Nanobody recognition of a DUF5619 domain-containing protein

The target is a DUF5619 domain-containing protein from unclassified Chloroflexota: MKTLRLCLGEDIQFHEAQNIANAEAAKYLTDPMVLSWLNRKTGRHSPDVDCCREEGKEAWEIYAESRGGTLRVEMASQYVFIFREGLGNQTI

The starting nanobody, numbered sequentially along its chain, is: EVQLVESGGGLVQTGGSLRLSCTASGSISSFGNMGWYRQVPGTQYELVAGILPDGDTIYEDSVKGRFTISRDNAKNTLYLQMNSLKPEDTGMYYCAGRDKVTNLASWGQGTQVTVSS

Predicted starting complex, target first:
Amino acid sequence: MKTLRLCLGEDIQFHEAQNIANAEAAKYLTDPMVLSWLNRKTGRHSPDVDCCREEGKEAWEIYAESRGGTLRVEMASQYVFIFREGLGNQTI
Amino acid sequence: EVQLVESGGGLVQTGGSLRLSCTASGSISSFGNMGWYRQVPGTQYELVAGILPDGDTIYEDSVKGRFTISRDNAKNTLYLQMNSLKPEDTGMYYCAGRDKVTNLASWGQGTQVTVSS
Repeated sequence: MKTLRLCLGEDIQFHEAQNIANAEAAKYLTDPMVLSWLNRKTGRHSPDVDCCREEGKEAWEIYAESRGGTLRVEMASQYVFIFREGLGNQTI
Repeated sequence: EVQLVESGGGLVQTGGSLRLSCTASGSISSFGNMGWYRQVPGTQYELVAGILPDGDTIYEDSVKGRFTISRDNAKNTLYLQMNSLKPEDTGMYYCAGRDKVTNLASWGQGTQVTVSS
């Protein structure tokens, strides 16, 4: 999985973090689709899963990998977002 | 939290047809882009067909002309009509929708499609 590490100078709100993560992912993916996220400040994550533990990986990470996650966007100590290519760029 | 449930899978012979349904527990209109994905165990989920909010559709090359995706907001259901099925179409088929606001994907549990030669 490719990881982008963003160094943001200040504490940001989750909504702004979503916008930043989507914009960064759009540089690499045609239709970025969020599979999972972690808010490191609160410890909350989506989806709320607790299955399939592996050494060194959380359930929300395993969830995204099993669904084709290819891009991880990390915002220092604040947020993590995992993306995949959604609809792609194929024409009908 | 909107849940998605797939149905309509099964065993079919080469050349046969199946119609998959994906029913939402809440309003399907909360989703922007939606799609059908498939997986052979041990592989990644691959896009089969997608539908945009404006009704435009996208298909994987290998299914183009054989599969048709459609969305019925009144019935709260996403469909995949699969015609001229081939053994290589065998896999677990998943419905996914992305929330218009958060871009977070919701996935169903999957329905098995098995195409015998």

All structures here are predicted, and every binding outcome is computed from them rather than measured.

The first variant carries Leu104Val in the binder's CDR3, and the modelled interaction stays about the same. Both leucine and the shorter valine rest against target Val34, so this contact appears not to need the extra carbon. The starting design is retained.

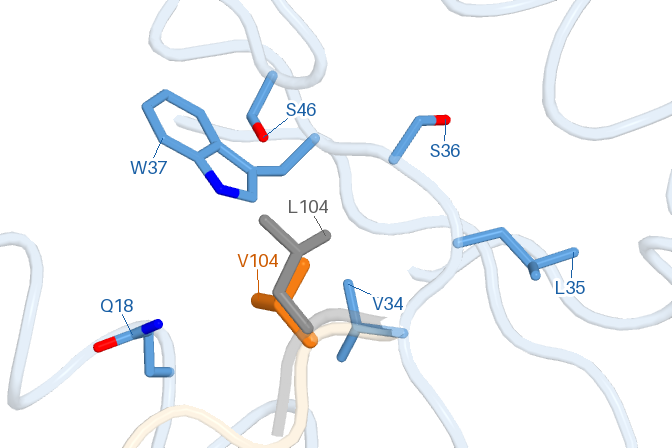
Leu104Val is shown near target Val34 and Trp37, with the old side chain gray, the new one orange and target residues blue. Each close-up shows one of several predicted models, with close polar atoms joined by dashes; some don't hold up in repeat predictions, and the text doesn't count them.

Pairing Asn33Leu in CDR1 with Leu52Pro in CDR2 makes the nanobody more likely to bind, by the model. Asn33 hydrogen-bonds to target Asp31 and touches target Leu87; leucine gives up the bond and lies against both Gly86 and Leu87 of that target loop. Leu52 also touches target Leu87, whereas proline makes no consistent contact here. A better nonpolar fit at position 33 is plausible, although neither edit can be credited alone. Both are carried forward.

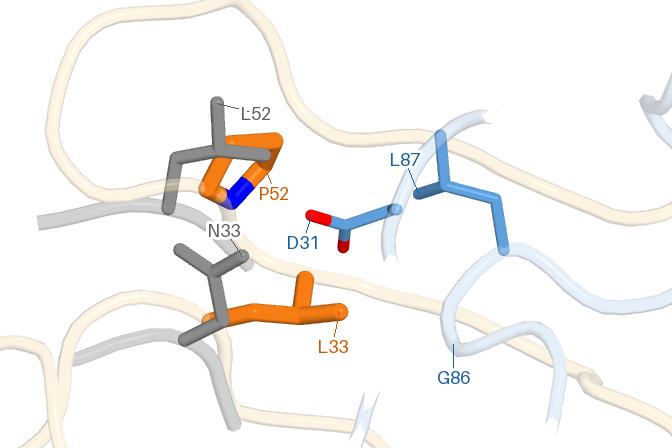
Asn33Leu and Leu52Pro are shown with target Asp31, Gly86 and Leu87.

With Leu33Lys and Leu104Phe, the modelled interaction is essentially unchanged from the best design so far. Lysine keeps the contact with target Leu87, loses Gly86 and forms a salt bridge to Asp31. Phenylalanine extends from target Val34 to Trp37 and Ser46. These additions bring no net benefit, and neither edit is kept.

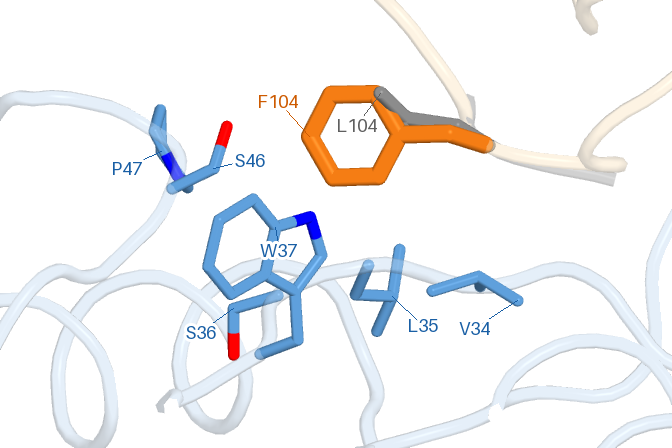
Leu104Phe is shown with target Val34, Trp37 and Ser46.

Tyr59His in CDR2, together with Leu104Arg, leaves the nanobody far less likely to bind, by the model. Tyr59 only grazes target Gln90, while Leu104 lies on target Val34. The variant cannot be placed reliably, so its contacts are unknown. A charge beside the nonpolar valine may be costly, but the histidine could also contribute. Both edits are dropped.

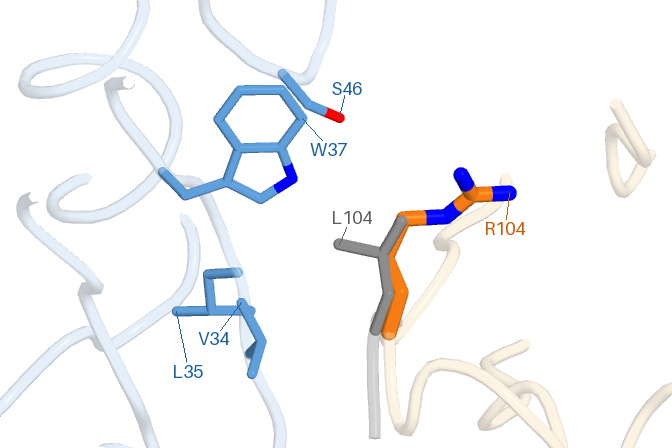
Leu104Arg is overlaid on the earlier design's pose near target Val34 and Trp37.

Arg98Lys in CDR3 makes the modelled interaction stronger. Either side chain forms a salt bridge with target Asp31, hydrogen-bonds to the backbone of Pro32 and leans on Met33. The gains appear in the binder's framework: Gln44 now bonds to the backbone of target Glu65 and touches Gly68, and binder Tyr45 makes a backbone-to-backbone hydrogen bond with target Ser66. Lysine's smaller charged tip may let the nanobody settle more favorably. The edit is kept.

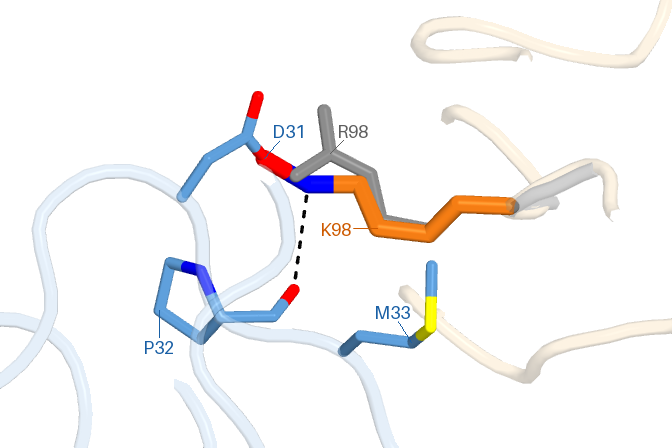
Arg98Lys is shown with target Asp31, Pro32 and Met33.

After Ile58Ala in CDR2, the modelled interaction gets stronger again. Isoleucine presses on target Leu87, which alanine scarcely reaches, and binder Trp107 gains a contact with target Met33. Removing bulk beside the target loop may ease the fit elsewhere, though the local contacts alone do not explain the gain. This becomes the best design so far.

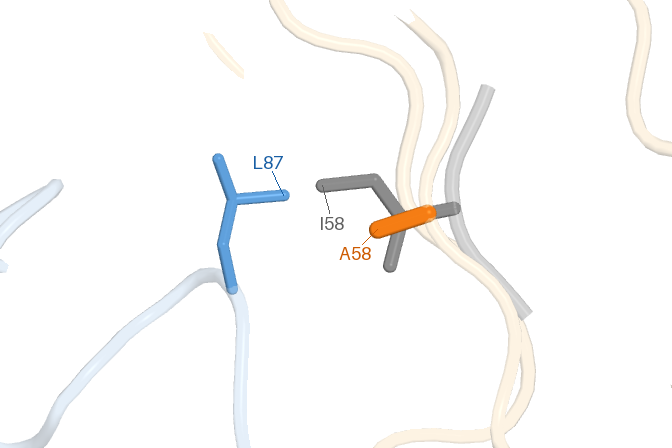
Ile58Ala is shown beside target Leu87.

A variant combining Leu33Trp and Ala58Gly is far less likely to bind, by the model. In the best design so far, Leu33 touches target Asp31, Gly86 and Leu87. Tryptophan hydrogen-bonds to Asp31 and also reaches target Met33, while position 58 trades a faint contact with target Leu87 for one with Ile92. However, binder Tyr37 loses target Arg84 and Gly86, and binder Gln44 loses its bond to target Glu65. The large ring may displace the framework, or glycine may loosen CDR2. Neither is retained.

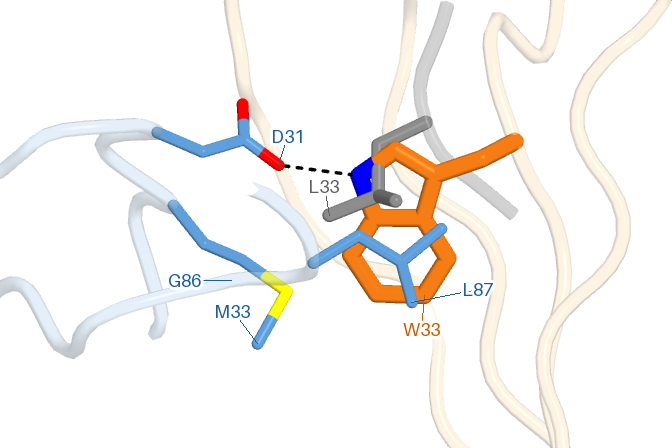
Leu33Trp is shown with target Asp31, Met33, Gly86 and Leu87.

Leu33Phe alone makes the modelled interaction much weaker. Of leucine's target partners, phenylalanine keeps only Leu87. The nanobody shifts, and its Tyr37, Gln44 and Glu46 lose contacts with target Arg84, Glu65 and Asn89, respectively. A rigid aromatic ring seems to fit poorly here despite being nonpolar, and leucine stays.

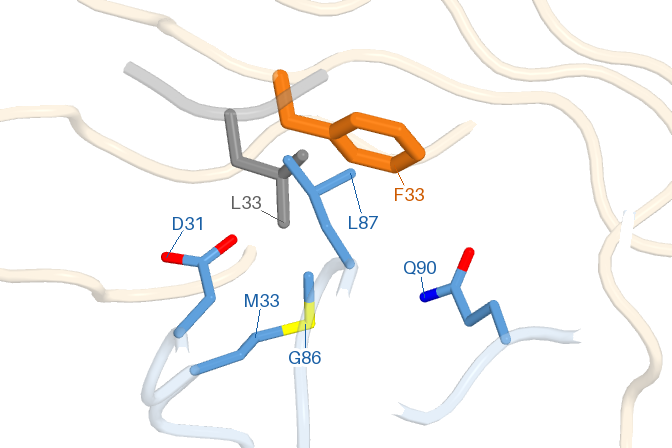
Leu33Phe is shown with target Asp31, Gly86 and Leu87.

With Gly50Gln in CDR2, binding becomes far less likely, by the model. Gly50 lightly brushes target Leu87, and the glutamine variant has no dependable predicted arrangement. Glycine probably leaves room for the target loop that a side chain would fill, and it is retained.

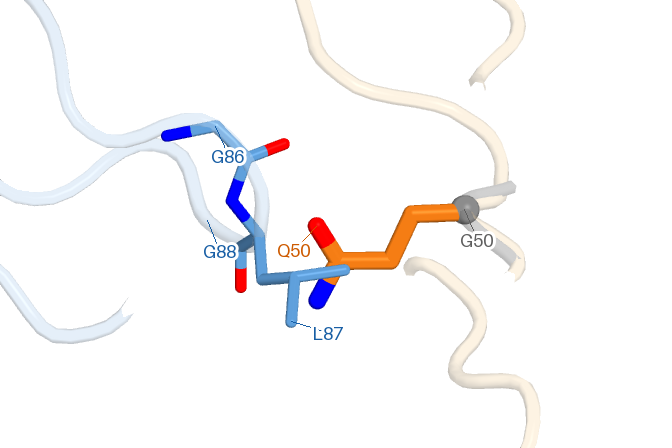
Gly50Gln is overlaid on the earlier design's pose beside target Gly86, Leu87 and Gly88.

Leu33Pro and the CDR3 edit Asn103Asp together weaken the modelled interaction greatly. Asn103 hydrogen-bonds to target Asn22, touches Pro32 and pairs its backbone with that of Val34, while binder Leu33 rests on the target's Leu87 loop. No trustworthy complex emerges for the variant. Proline could distort CDR1, and aspartate replaces a hydrogen-bond donor with a negative charge, but their effects cannot be separated. Both are discarded.

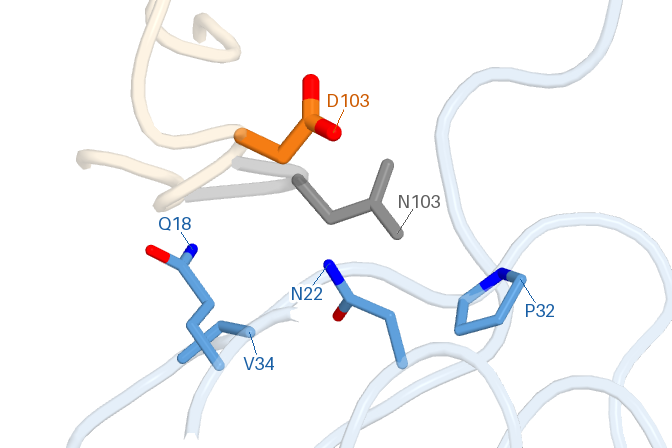
Asn103Asp is shown with target Gln18, Asn22, Pro32 and Val34.

Lys98Tyr gives a nanobody far less likely to bind, by the model. Lysine engages target Asp31, Pro32 and Met33, whereas the variant's placement is uncertain. Tyrosine is bulky and uncharged and cannot form the salt bridge that both lysine and arginine make, which suggests that positive charge matters here. Lysine stays.

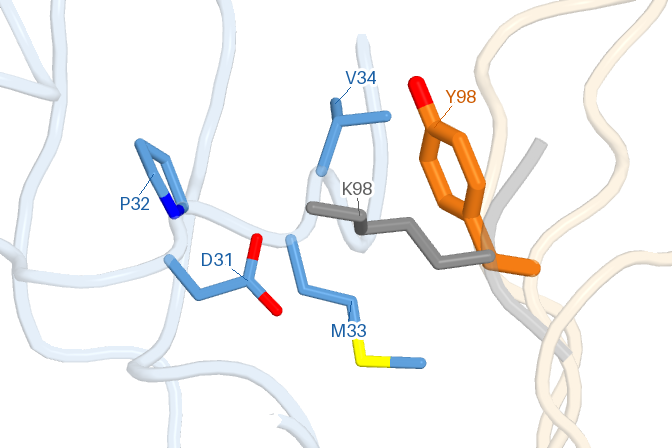
Lys98Tyr is shown with target Asp31, Pro32 and Met33.

Leu104Trp leaves the modelled interaction about where it was. Leucine touches only target Val34, while tryptophan also covers Leu35, Ser36, Trp37, Ser46 and Pro47. Elsewhere, binder Glu46 loses target Asn89. Alongside valine and phenylalanine, this suggests that the site accepts hydrophobic groups of many sizes without rewarding extra coverage. The edit is not adopted.

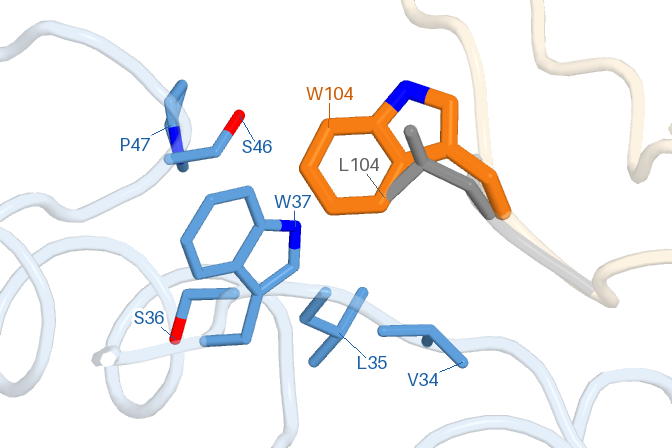
Leu104Trp is shown with target Val34, Trp37, Ser46 and Pro47.

When Leu33Glu accompanies Gly50Asp, the modelled interaction gets far weaker. Glutamate keeps leucine's contact with target Leu87 and bonds to the backbone of Gly88, but brings its negative charge close to Asp31. Binder Asp50 only skims target Leu87 and Gly88. The nanobody moves, and its Tyr37 and Gln44 lose their hydrogen bonds to the target backbone. Repulsion at position 33 and crowding at 50 may both contribute, and neither edit is kept.

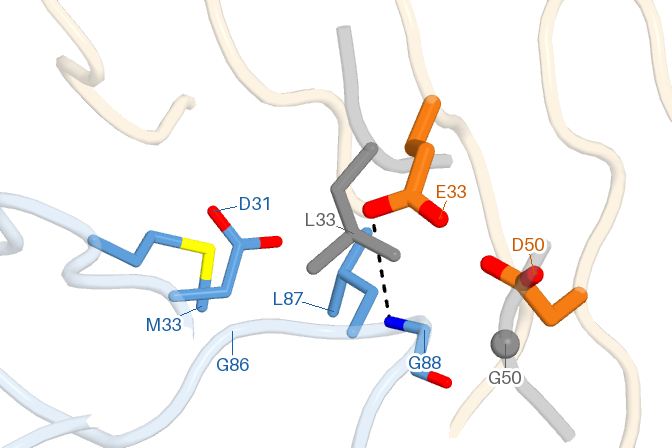
Leu33Glu and Gly50Asp are shown with target Asp31, Leu87 and Gly88.

Leu33Gly makes binding less likely, by the model. Leucine's contacts with target Asp31, Gly86 and Leu87 shrink to a slight touch on Leu87, and binder Tyr37 and Gln44 again lose their hydrogen bonds. Leucine, which is retained, appears to help seat the framework as well as fill its own site.

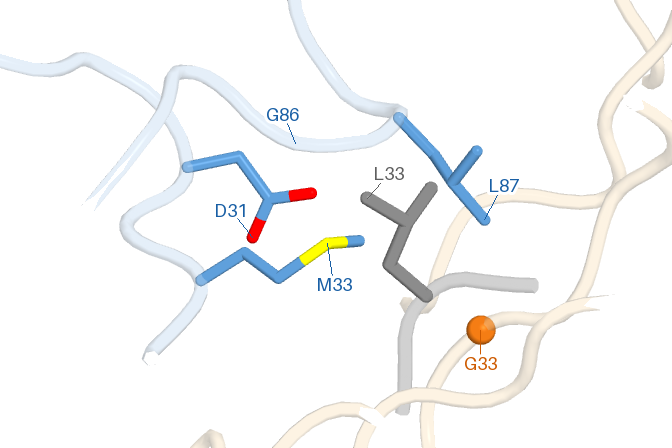
Leu33Gly is shown with target Asp31, Gly86 and Leu87.

The CDR3 pair Asn103Phe and Ala105Leu produces a much weaker modelled interaction. Both original residues form backbone hydrogen bonds with target Val34, and Ala105 sits against target Met33. The variant cannot be positioned with confidence. Larger side chains might obstruct this close backbone pairing, and phenylalanine lacks the amide suited to target Asn22, but either edit could be responsible. Both are set aside.

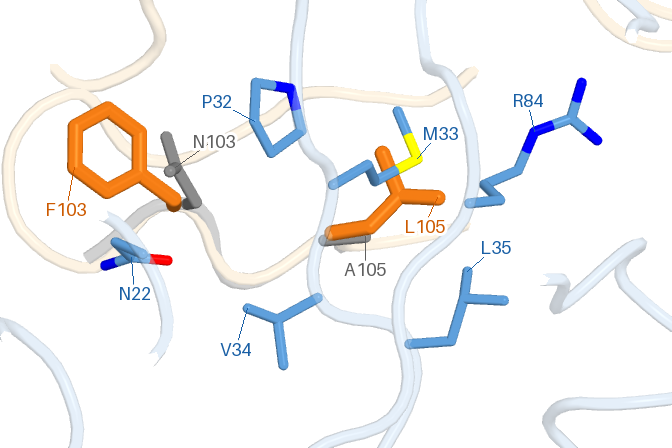
Asn103Phe and Ala105Leu are overlaid on the earlier design's pose near target Asn22, Met33 and Val34.

With Thr102Leu in CDR3, the nanobody is far less likely to bind, by the model. Threonine lies against target Gln18 and uses its backbone to hydrogen-bond to Asn22; the variant yields no reliable contacts to compare. A larger, wholly nonpolar side chain may suit this polar stretch of helix poorly. Threonine remains.

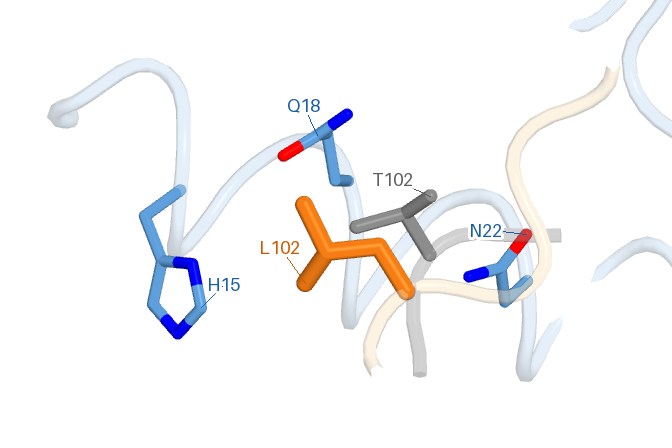
Thr102Leu is shown with target His15, Gln18 and Asn22.

Combining Leu33Ile with Lys98Arg makes the modelled interaction far weaker. Leu33 and Lys98 both contact target Asp31, and the variant has no credible placement. Arginine supported a defined complex in earlier designs, so isoleucine's branch near the backbone may add to the cost, although it is not tested alone. Neither edit is carried forward.

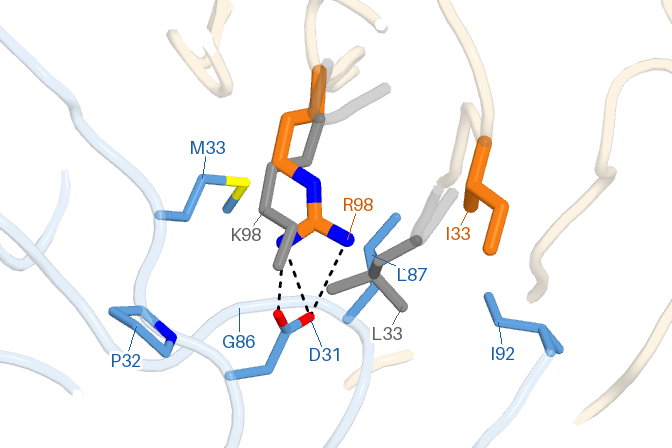
Leu33Ile and Lys98Arg are shown with target Asp31, Met33 and Leu87.

The Leu33Asp variant is less likely to bind, by the model. Aspartate still touches target Leu87, but loses Gly86 and places a like charge beside Asp31. The hydrogen bonds from binder Tyr37 and Gln44 also disappear. Since glycine fares similarly, lost nonpolar contact may matter as much as repulsion. Leucine is kept.

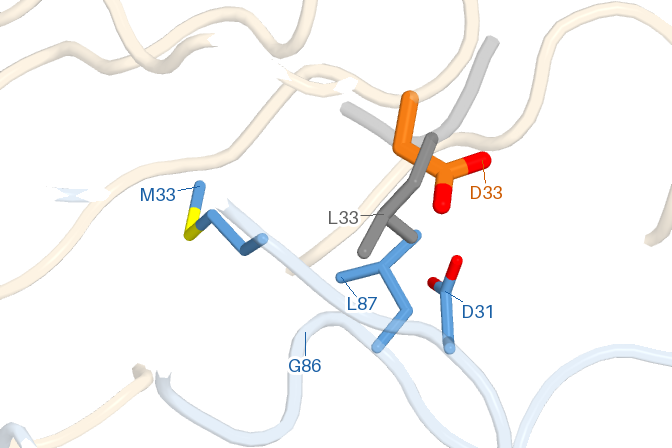
Leu33Asp is shown with target Asp31, Gly86 and Leu87.

The best design overall carries Asn33Leu, Leu52Pro, Ile58Ala and Arg98Lys. Its interface is predicted with confidence, and by the model it is far more likely to bind than the starting nanobody.

Its sequence is: EVQLVESGGGLVQTGGSLRLSCTASGSISSFGLMGWYRQVPGTQYELVAGIPPDGDTAYEDSVKGRFTISRDNAKNTLYLQMNSLKPEDTGMYYCAGKDKVTNLASWGQGTQVTVSS

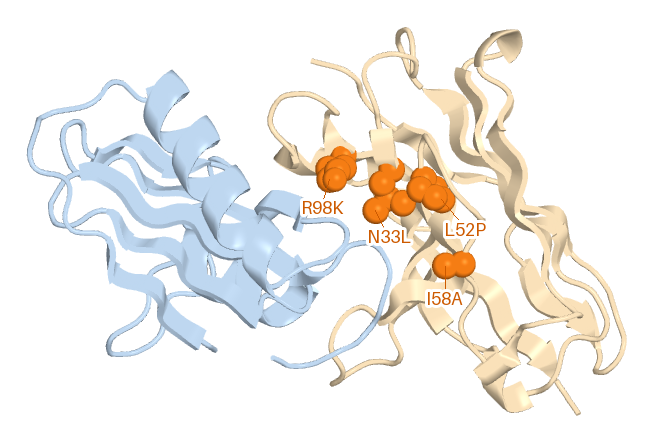
The final complex is shown with the target pale blue, the binder pale orange and side chains that differ from the start as orange spheres.

Against this target, the predictions favor a CDR3 that lies along the target strand from Pro32 to Leu35, with binder Asn103 and Ala105 bonding to the backbone of target Val34. They favor small polar residues at binder positions 102 and 103, facing target Gln18 and Asn22, and a small residue at 105, although 103 and 105 are changed only in paired edits. Binder position 98 does best with a positive charge for target Asp31, lysine ahead of arginine, while 104 accepts hydrophobic side chains from valine to tryptophan.

Around target Leu87, the favored binder has leucine at 33, glycine at 50, alanine at 58 and the proline at 52 that arrived with Leu33. Lysine at 33 is also tolerated in one pairing. The binder's framework completes the interface through Tyr37, Gln44 to Leu47, and Trp107, and poorer variants repeatedly lose the hydrogen bonds of Tyr37 and Gln44. The predictions argue against aromatic, acidic or absent side chains at binder position 33, added bulk at 50 or 102, loss of the charge at 98 and, less certainly, a charge at 104.